# Side-chain swaps in a minibinder against a Yersiniaceae DUF2513 protein

The target is a DUF2513 domain-containing protein from Yersiniaceae.

Target sequence: MSNIDKFNEFAGRVFGILYEEFPIPTNINVGDILGDPDLYNTTGIPPEMADDADIAGYTVVWLRQSGYLDMLNQDISLNEFYNVVLTAKGLEVLKAIPDSLTPRSSPLGTQIADAVKSGAKETVSSLVNQALSTGIKLAASSVGIDI

Starting binder: MKFSKEDLEERAKRGKEILEKLEKAEKLEDQIKYIVELKQILGLKLGPSAPRRLNKEIVKEQAKKYIDVALKIHEEDEEFKNSKFYKYLKKKLE

A model of the two together, with the target as the first chain:
């Protein structure tokens, strides 16, 4: 599984958690992002999980730097992130209704959270791509660039 | 894992400063900063997990959990257990 595929899955878990908790800031740890909550309570990351843990941590950092979330602090190992909350941009992207064909039209954030819970990884990846594409288009519209 | 002798003296000084700042901090943001620094000075890379939602009382409880875990991890390190750092940490759990 490529790094970009892992990023999409992990970003989906982050978005799902934050959308369901919004507007209440929440702590997120590497176990939450990987879908293995027991992982964080160990004294070390198993060697076979080391790359996934790194990608998970940098996924959160990238989402913050790209303007989707804020946080009060993070540990130096990128294993825990304190008081994480969606930004206005993050919320706007996840409140978008991506498909007008469904009568129950739900926000993208709700669909991501549901897909994560059902283990539908390809659906999570597609929904994350839609979220990030929307975020890029919002930024491009402010300066007249069409993506 | 073992601390060096020089490292223990530095950690005792920094640990005391961090815990005093945590005690005096009035904003949650500052309290979180200090428990992050505490976790770092204790050498903890993982756990114990912080609660999903932190408040001023819970942050101080989390600091004690970090200390307790660090003491357990290093329970066989006799140089650490004889250090000023260890003695200060034990006092803070009381």
């Amino acid at each position: 599984m490529s790094n970009i595929d892992k990023f999409n899955e992990f970003a989906g878990r982050v978005f799902g958690i934050l959308y369901e908790e919004f507007p209440i800031p929440t702590n997120i740890n590497v176990g939450d992002i990987l879908g293995d909550p027991d992982l964080y309570n160990t004294t070390g990351i198993p060697p076979e999980m080391a790359d996934d843990a790194d990608i998970a941590g940098y996924t959160v950092v990238w989402l913050r730097q790209s303007g989707y979330l804020d946080m009060l602090n993070q540990d130096i190992s990128l294993n825990e992130f304190y008081n994480v909350v969606l930004t206005a941009k993050g919320l706007e992207v996840l409140k978008a209704i991506p498909d007008s064909l469904t009568p129950r039209s739900s926000p993208l954030g709700t669909q991501i959270a549901d897909a994560v819970k059902s283990g539908a990884k390809e659906t999570v990846s597609s929904l994350v791509n839609q979220a990030l594409s929307t975020g890029i288009k919002l930024a491009a519209s402010s300066v007249g660039i069409d993506i | 894992m073992k601390f060096s002798k020089e490292d223990l003296e530095e950690r005792a000084k920094r640990g005391k400063e961090i815990l005093e700042k945590l005690e005096k901090a009035e904003k949650l943001e500052d309290q979180i900063k200090y428990i992050v620094e505490l976790k770092q000075i204790l050498g903890l890379k993982l756990g114990p997990s912080a609660p999903r939602r932190l408040n001023k009382e819970i942050v101080k409880e989390q600091a004690k959990k970090y200390i307790d875990v660090a003491l357990k991890i290093h329970e066989e390190d006799e140089e650490f257990k004889n250090s000023k750092f260890y003695k200060y940490l034990k006092k803070k759990l009381e």

Every structure and outcome here is predicted, and none rests on a binding measurement.

## Glu29Asp + Ala50Phe

In the binder, Glu29 on helix 2 grazes target Leu72, and loop residue Ala50 hydrogen-bonds through its backbone to target Glu80. Relative to the starting design, the current lead, these swaps make the predicted interaction far weaker. No reliable pose emerges. A bulky ring may crowd the loop, but neither swap is isolated.

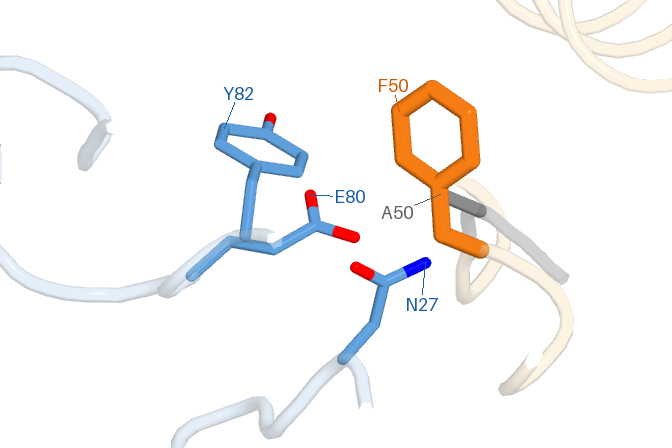
Ala50Phe near target Asn27, Glu80 and Tyr82, with the old side chain gray, the new one orange and target residues blue. The close-ups each come from a single predicted structure, whose polar contacts are dashed; only those that persist from model to model count as bonds in the text.

## Ala50Leu + Arg52Leu

Binder Ala50 holds target Glu80 through its backbone, while binder Arg52 pairs backbone to backbone with target Asn27. In this mutant, predicted binding is much weaker than in the current lead, and placement is uncertain. Leucine could in principle keep those bonds, so bulk or altered loop shape may be responsible.

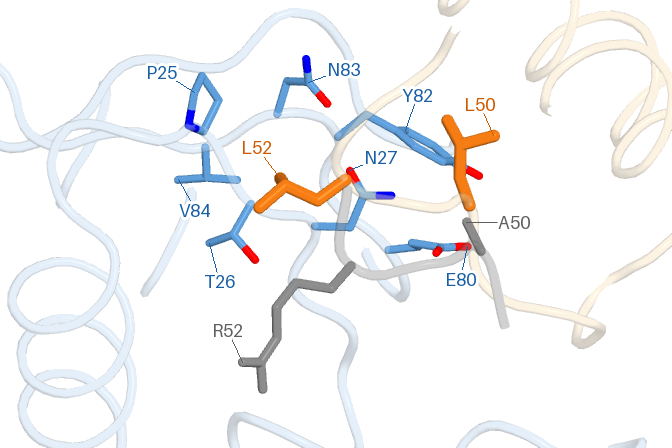
Ala50Leu + Arg52Leu overlaid on the lead's pose, near target Asn27, Glu80 and Tyr82.

## Leu54Gln

Binder Leu54, in the loop, rests against target Asn27. The predicted call for glutamine is a large loss against the current lead. The mutant finds no dependable pose, suggesting that this position needs nonpolar packing even though its neighbor is polar.

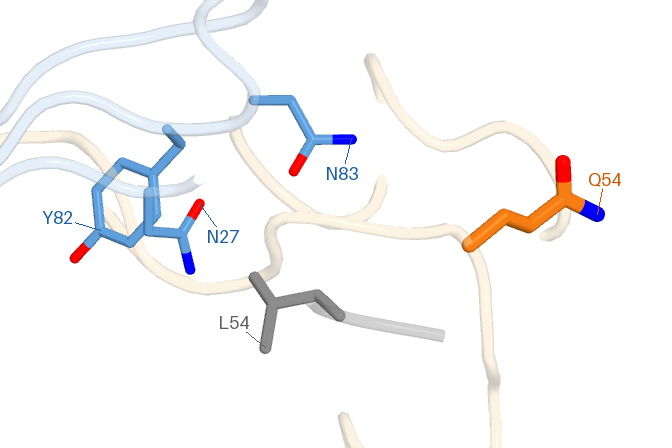
Leu54Gln overlaid on the lead's pose, near target Asn27, Tyr82 and Asn83.

## Leu46Gln

Binder loop residue Leu46 lies against target Tyr40, Thr42, Gly44, Ile45 and Asn79. Relative to the current lead, Leu46Gln strengthens the predicted interaction, and the mutant becomes the lead.

Gln46 hydrogen-bonds to the backbone of target Thr42. Elsewhere, binder Ile35, Val36 and Ser49 gain packing on target Tyr82, Gln74 and Asn29, respectively. An amide probably suits this target loop because it can satisfy exposed backbone groups, which leucine's side chain cannot.

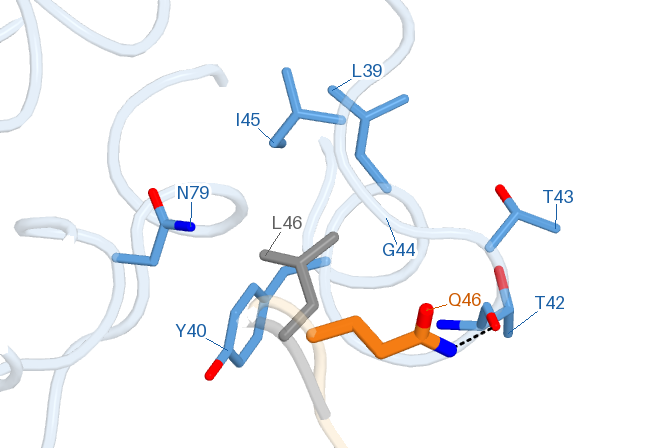
Leu46Gln among target Tyr40, Thr42, Gly44, Ile45 and Asn79.

## Ile35Thr + Arg52Phe

Binder Ile35 on helix 2 leans on target Tyr82, and binder Arg52 makes its backbone link to target Asn27. This mutant is predicted to bind far more weakly than the current lead. With no trustworthy pose, reduced nonpolar surface at 35 and the loss of arginine both remain possible causes.

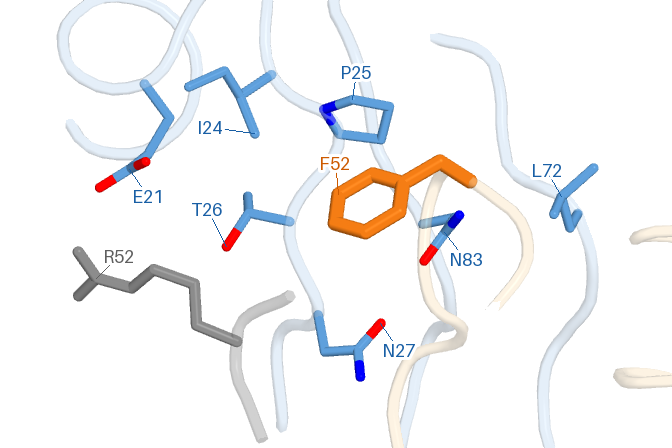
Arg52Phe overlaid on the lead's pose, near target Glu21, Thr26 and Asn27.

## Lys39Asn + Leu42Phe

On binder helix 2, Lys39 hydrogen-bonds to target Tyr40 and forms salt bridges with target Asp75 and Glu80, while Leu42 has no stable target contact. The computed verdict is binding far below the current lead's, with no settled pose. Short, neutral asparagine cannot replace those salt bridges, though the added ring may also contribute.

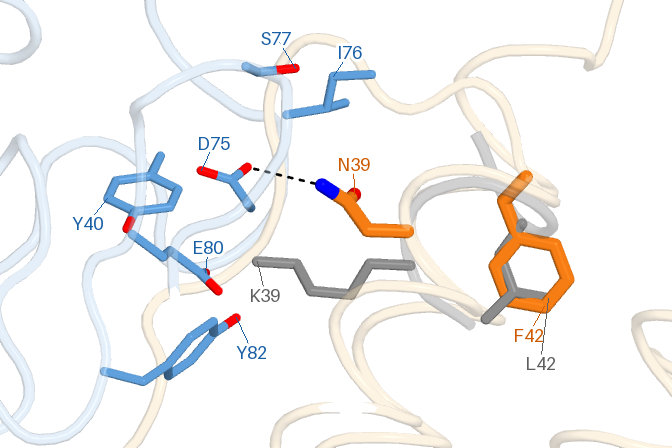
Lys39Asn + Leu42Phe near target Tyr40, Asp75 and Glu80.

## Val36Leu

Binder Val36 on helix 2 sits against target Asn73, Gln74 and Tyr82. Compared with the current lead, Val36Leu weakens the predicted interaction greatly.

Leu36 keeps those neighbors and adds target Asp75, and binder Leu54 reaches target Tyr82. However, binder Ile35 leaves Tyr82, and binder Tyr66 loses a hydrogen bond to target Glu80. The larger side chain may shift the helix out of its fit.

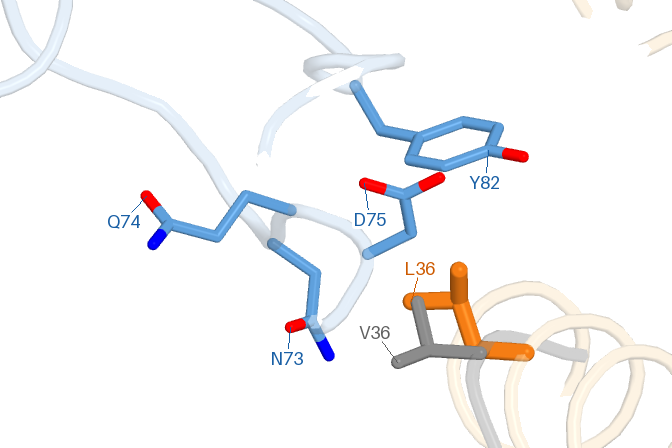
Val36Leu against target Asn73, Gln74, Asp75 and Tyr82.

## Ala50Ser + Leu54Glu

Binder Ala50 makes a backbone bond to target Glu80, and binder Leu54 touches target Asn27. In this mutant, modelled binding is far weaker than in the current lead, and the pose is unresolved. Glutamate echoes the earlier polar swap at 54, but serine's share is unknown.

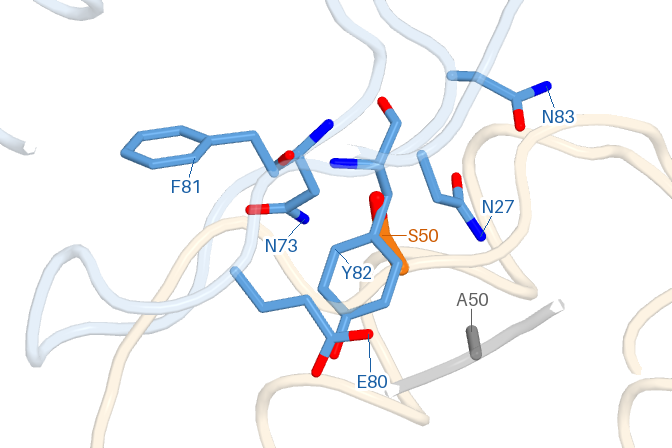
Ala50Ser overlaid on the lead's pose, near target Asn27, Glu80 and Tyr82.

## Lys39Asn + Pro51Arg

Binder Lys39 engages target Tyr40, Asp75 and Glu80, while the backbone of binder Pro51 hydrogen-bonds to target Asn27. The prediction is a steep drop from the current lead. No convincing pose forms, perhaps because the salt bridges go, because the loop loses proline's rigidity, or both.

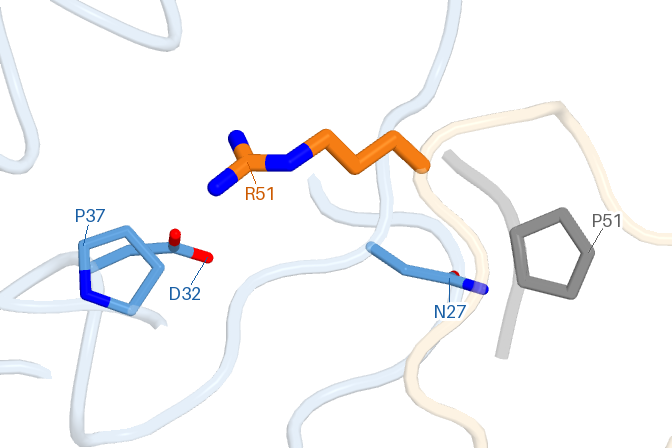
Pro51Arg overlaid on the lead's pose, near target Asn27, Asp32 and Pro37.

## Lys45Asn + Leu54Phe

In the binder loop, Lys45 bonds through its backbone to target Asn79, and Leu54 meets target Asn27. Relative to the current lead, the pair makes the predicted interaction stronger, and both swaps are carried forward.

Asn45 hydrogen-bonds to target Ser77, and Phe54 spans target Asn27 and Tyr82. Binder Gln46 and Pro48 gain packing on target Thr42, and binder Gly47 moves its backbone bond from target Tyr40 to Asn41. Binder Ile32 and Ile35 release target Leu72 and Tyr82, respectively. A short polar partner for serine and a broader nonpolar face for tyrosine are both plausible gains, and the credit cannot be divided.

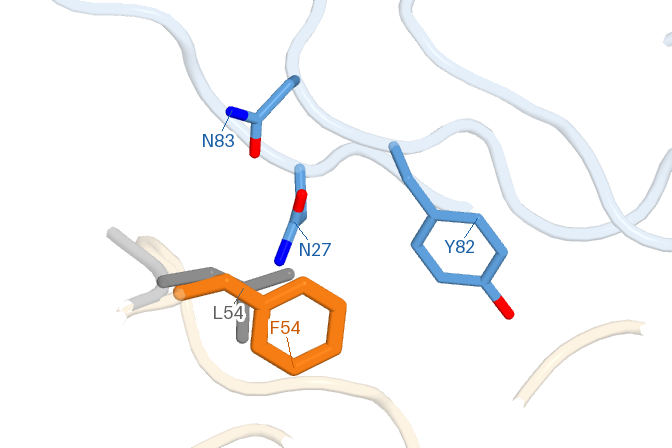
Leu54Phe beside target Asn27, Tyr82 and Asn83.

## Glu29Asp

Binder Glu29 now rests on target Leu72. With aspartate there, expected binding is weaker than in the current lead.

Asp29 still touches Leu72, joined by binder Ile32, and binder Gln46 trades target Thr42 for Ile45. Binder Gln40 loses target Ile76, and binder Tyr66 loses its hydrogen bond to target Tyr82. The shorter acid may reseat helix 2 at a cost to distant contacts.

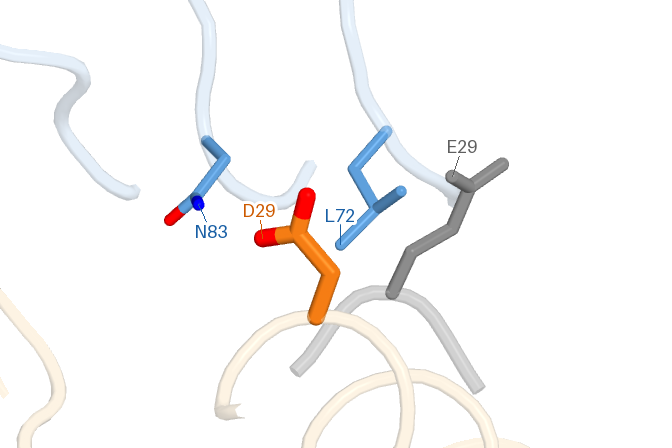
Glu29Asp beside target Leu72 and Asn83.

## Arg52His

Binder Arg52 contacts target Asn27 backbone to backbone. The predicted call for histidine is much weaker binding than the current lead's.

His52 keeps that link, packs against and hydrogen-bonds to target Glu21, and adds a backbone bond to target Thr26. Meanwhile, binder Gln40 loses target Ile76, and binder Gln46 loses target Tyr40 and Thr42. The local gains do not explain the result. Disturbance farther along the interface may, as may reduced positive charge beside an acidic target.

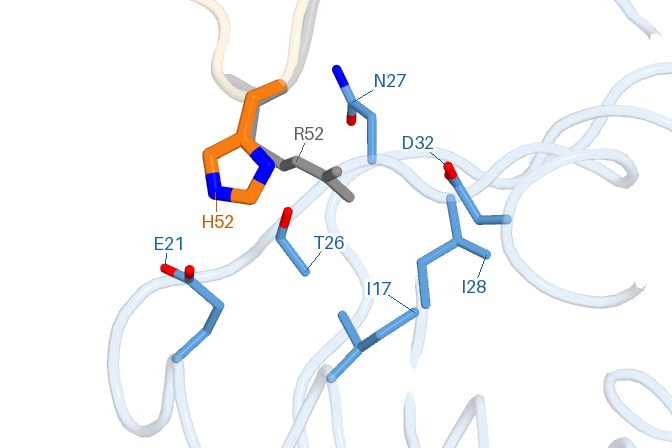
Arg52His near target Glu21, Thr26 and Asn27.

## Ile32Asn + Arg52His

Binder Ile32 on helix 2 lies on target Tyr82, and binder Arg52 pairs with the backbone of target Asn27. Relative to the current lead, these swaps sharply weaken the predicted interaction and leave the pose in doubt. Arg52His is costly alone, so this says little about position 32.

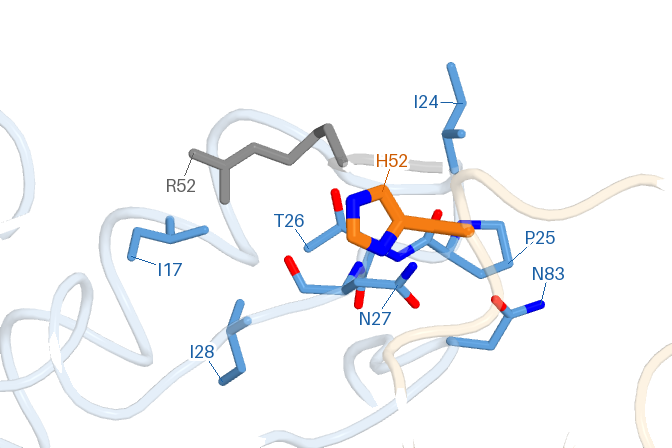
Arg52His overlaid on the lead's pose, near target Ile24, Thr26 and Asn27.

## Gln46Asn

Binder Gln46 packs against target Thr42 and bonds through its backbone to target Tyr40. This mutant's predicted binding is about as strong as that of the current lead, which stays in place.

Asn46 touches target Gly44 and hydrogen-bonds to target Asn79. Binder Asn45 now holds target Ser77 through its backbone, and binder Tyr66 loses its bond to target Tyr82. This site seems to offer partners to either neutral amide.

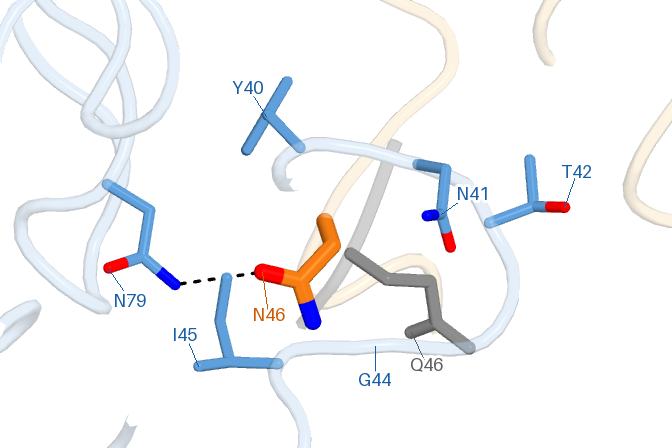
Gln46Asn among target Tyr40, Thr42, Gly44 and Asn79.

## Asn45Leu + Gln46Lys

Binder Asn45 hydrogen-bonds to target Ser77, and binder Gln46 contacts target Tyr40 and Thr42. The computed verdict is a large decline from the current lead, without a credible pose. Removing both amides probably costs polar contacts, though either swap could dominate.

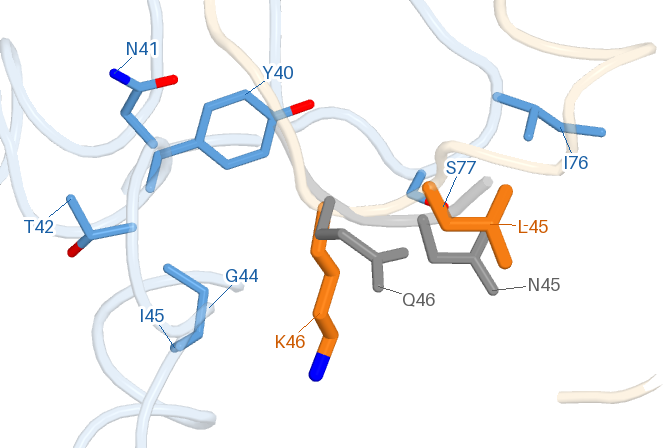
Asn45Leu + Gln46Lys near target Tyr40, Thr42 and Ser77.

## Lys45Asn + Leu46Gln + Leu54Phe

The best design overall carries these three swaps. It has a confidently modelled interface and is predicted to bind far better than the starting binder.

Final binder: MKFSKEDLEERAKRGKEILEKLEKAEKLEDQIKYIVELKQILGLNQGPSAPRRFNKEIVKEQAKKYIDVALKIHEEDEEFKNSKFYKYLKKKLE

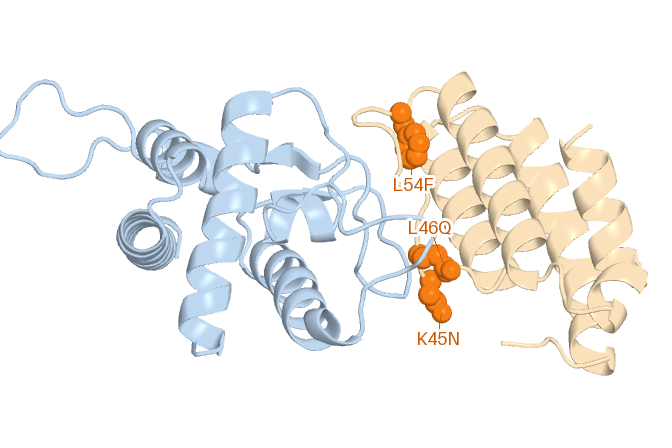
The final complex, with the target pale blue, the binder pale orange and the changed side chains as orange spheres.

## What this target wants

The predictions favor a binder that surrounds target Tyr82 with nonpolar side chains, here Ile32, Val36, Ala50 and Phe54, with Tyr66 adding a hydrogen bond. Position 36 does better with valine than leucine, and 54 appears to need a hydrophobic residue. Glutamate is preferred to aspartate at 29, beside target Leu72.

Positive side chains meet the target's acids: binder Lys39 at Asp75 and Glu80, and binder Arg53 at Glu21. Both look worth keeping, although Lys39 is changed only in pairs and Arg53 is untested.

In the binder loop, the predictions favor a neutral amide at 46, facing target Thr42. Asn45 reaches target Ser77, but its benefit is inseparable from Phe54's. Binder Ala50, Pro51 and Arg52 supply backbone bonds to target Glu80 and Asn27, and every mutant altering them fares far worse in the models, though only Arg52His is tried alone. The predictions argue against disturbing that stretch, placing polar residues at 54, or trusting extra local contacts that come with losses elsewhere.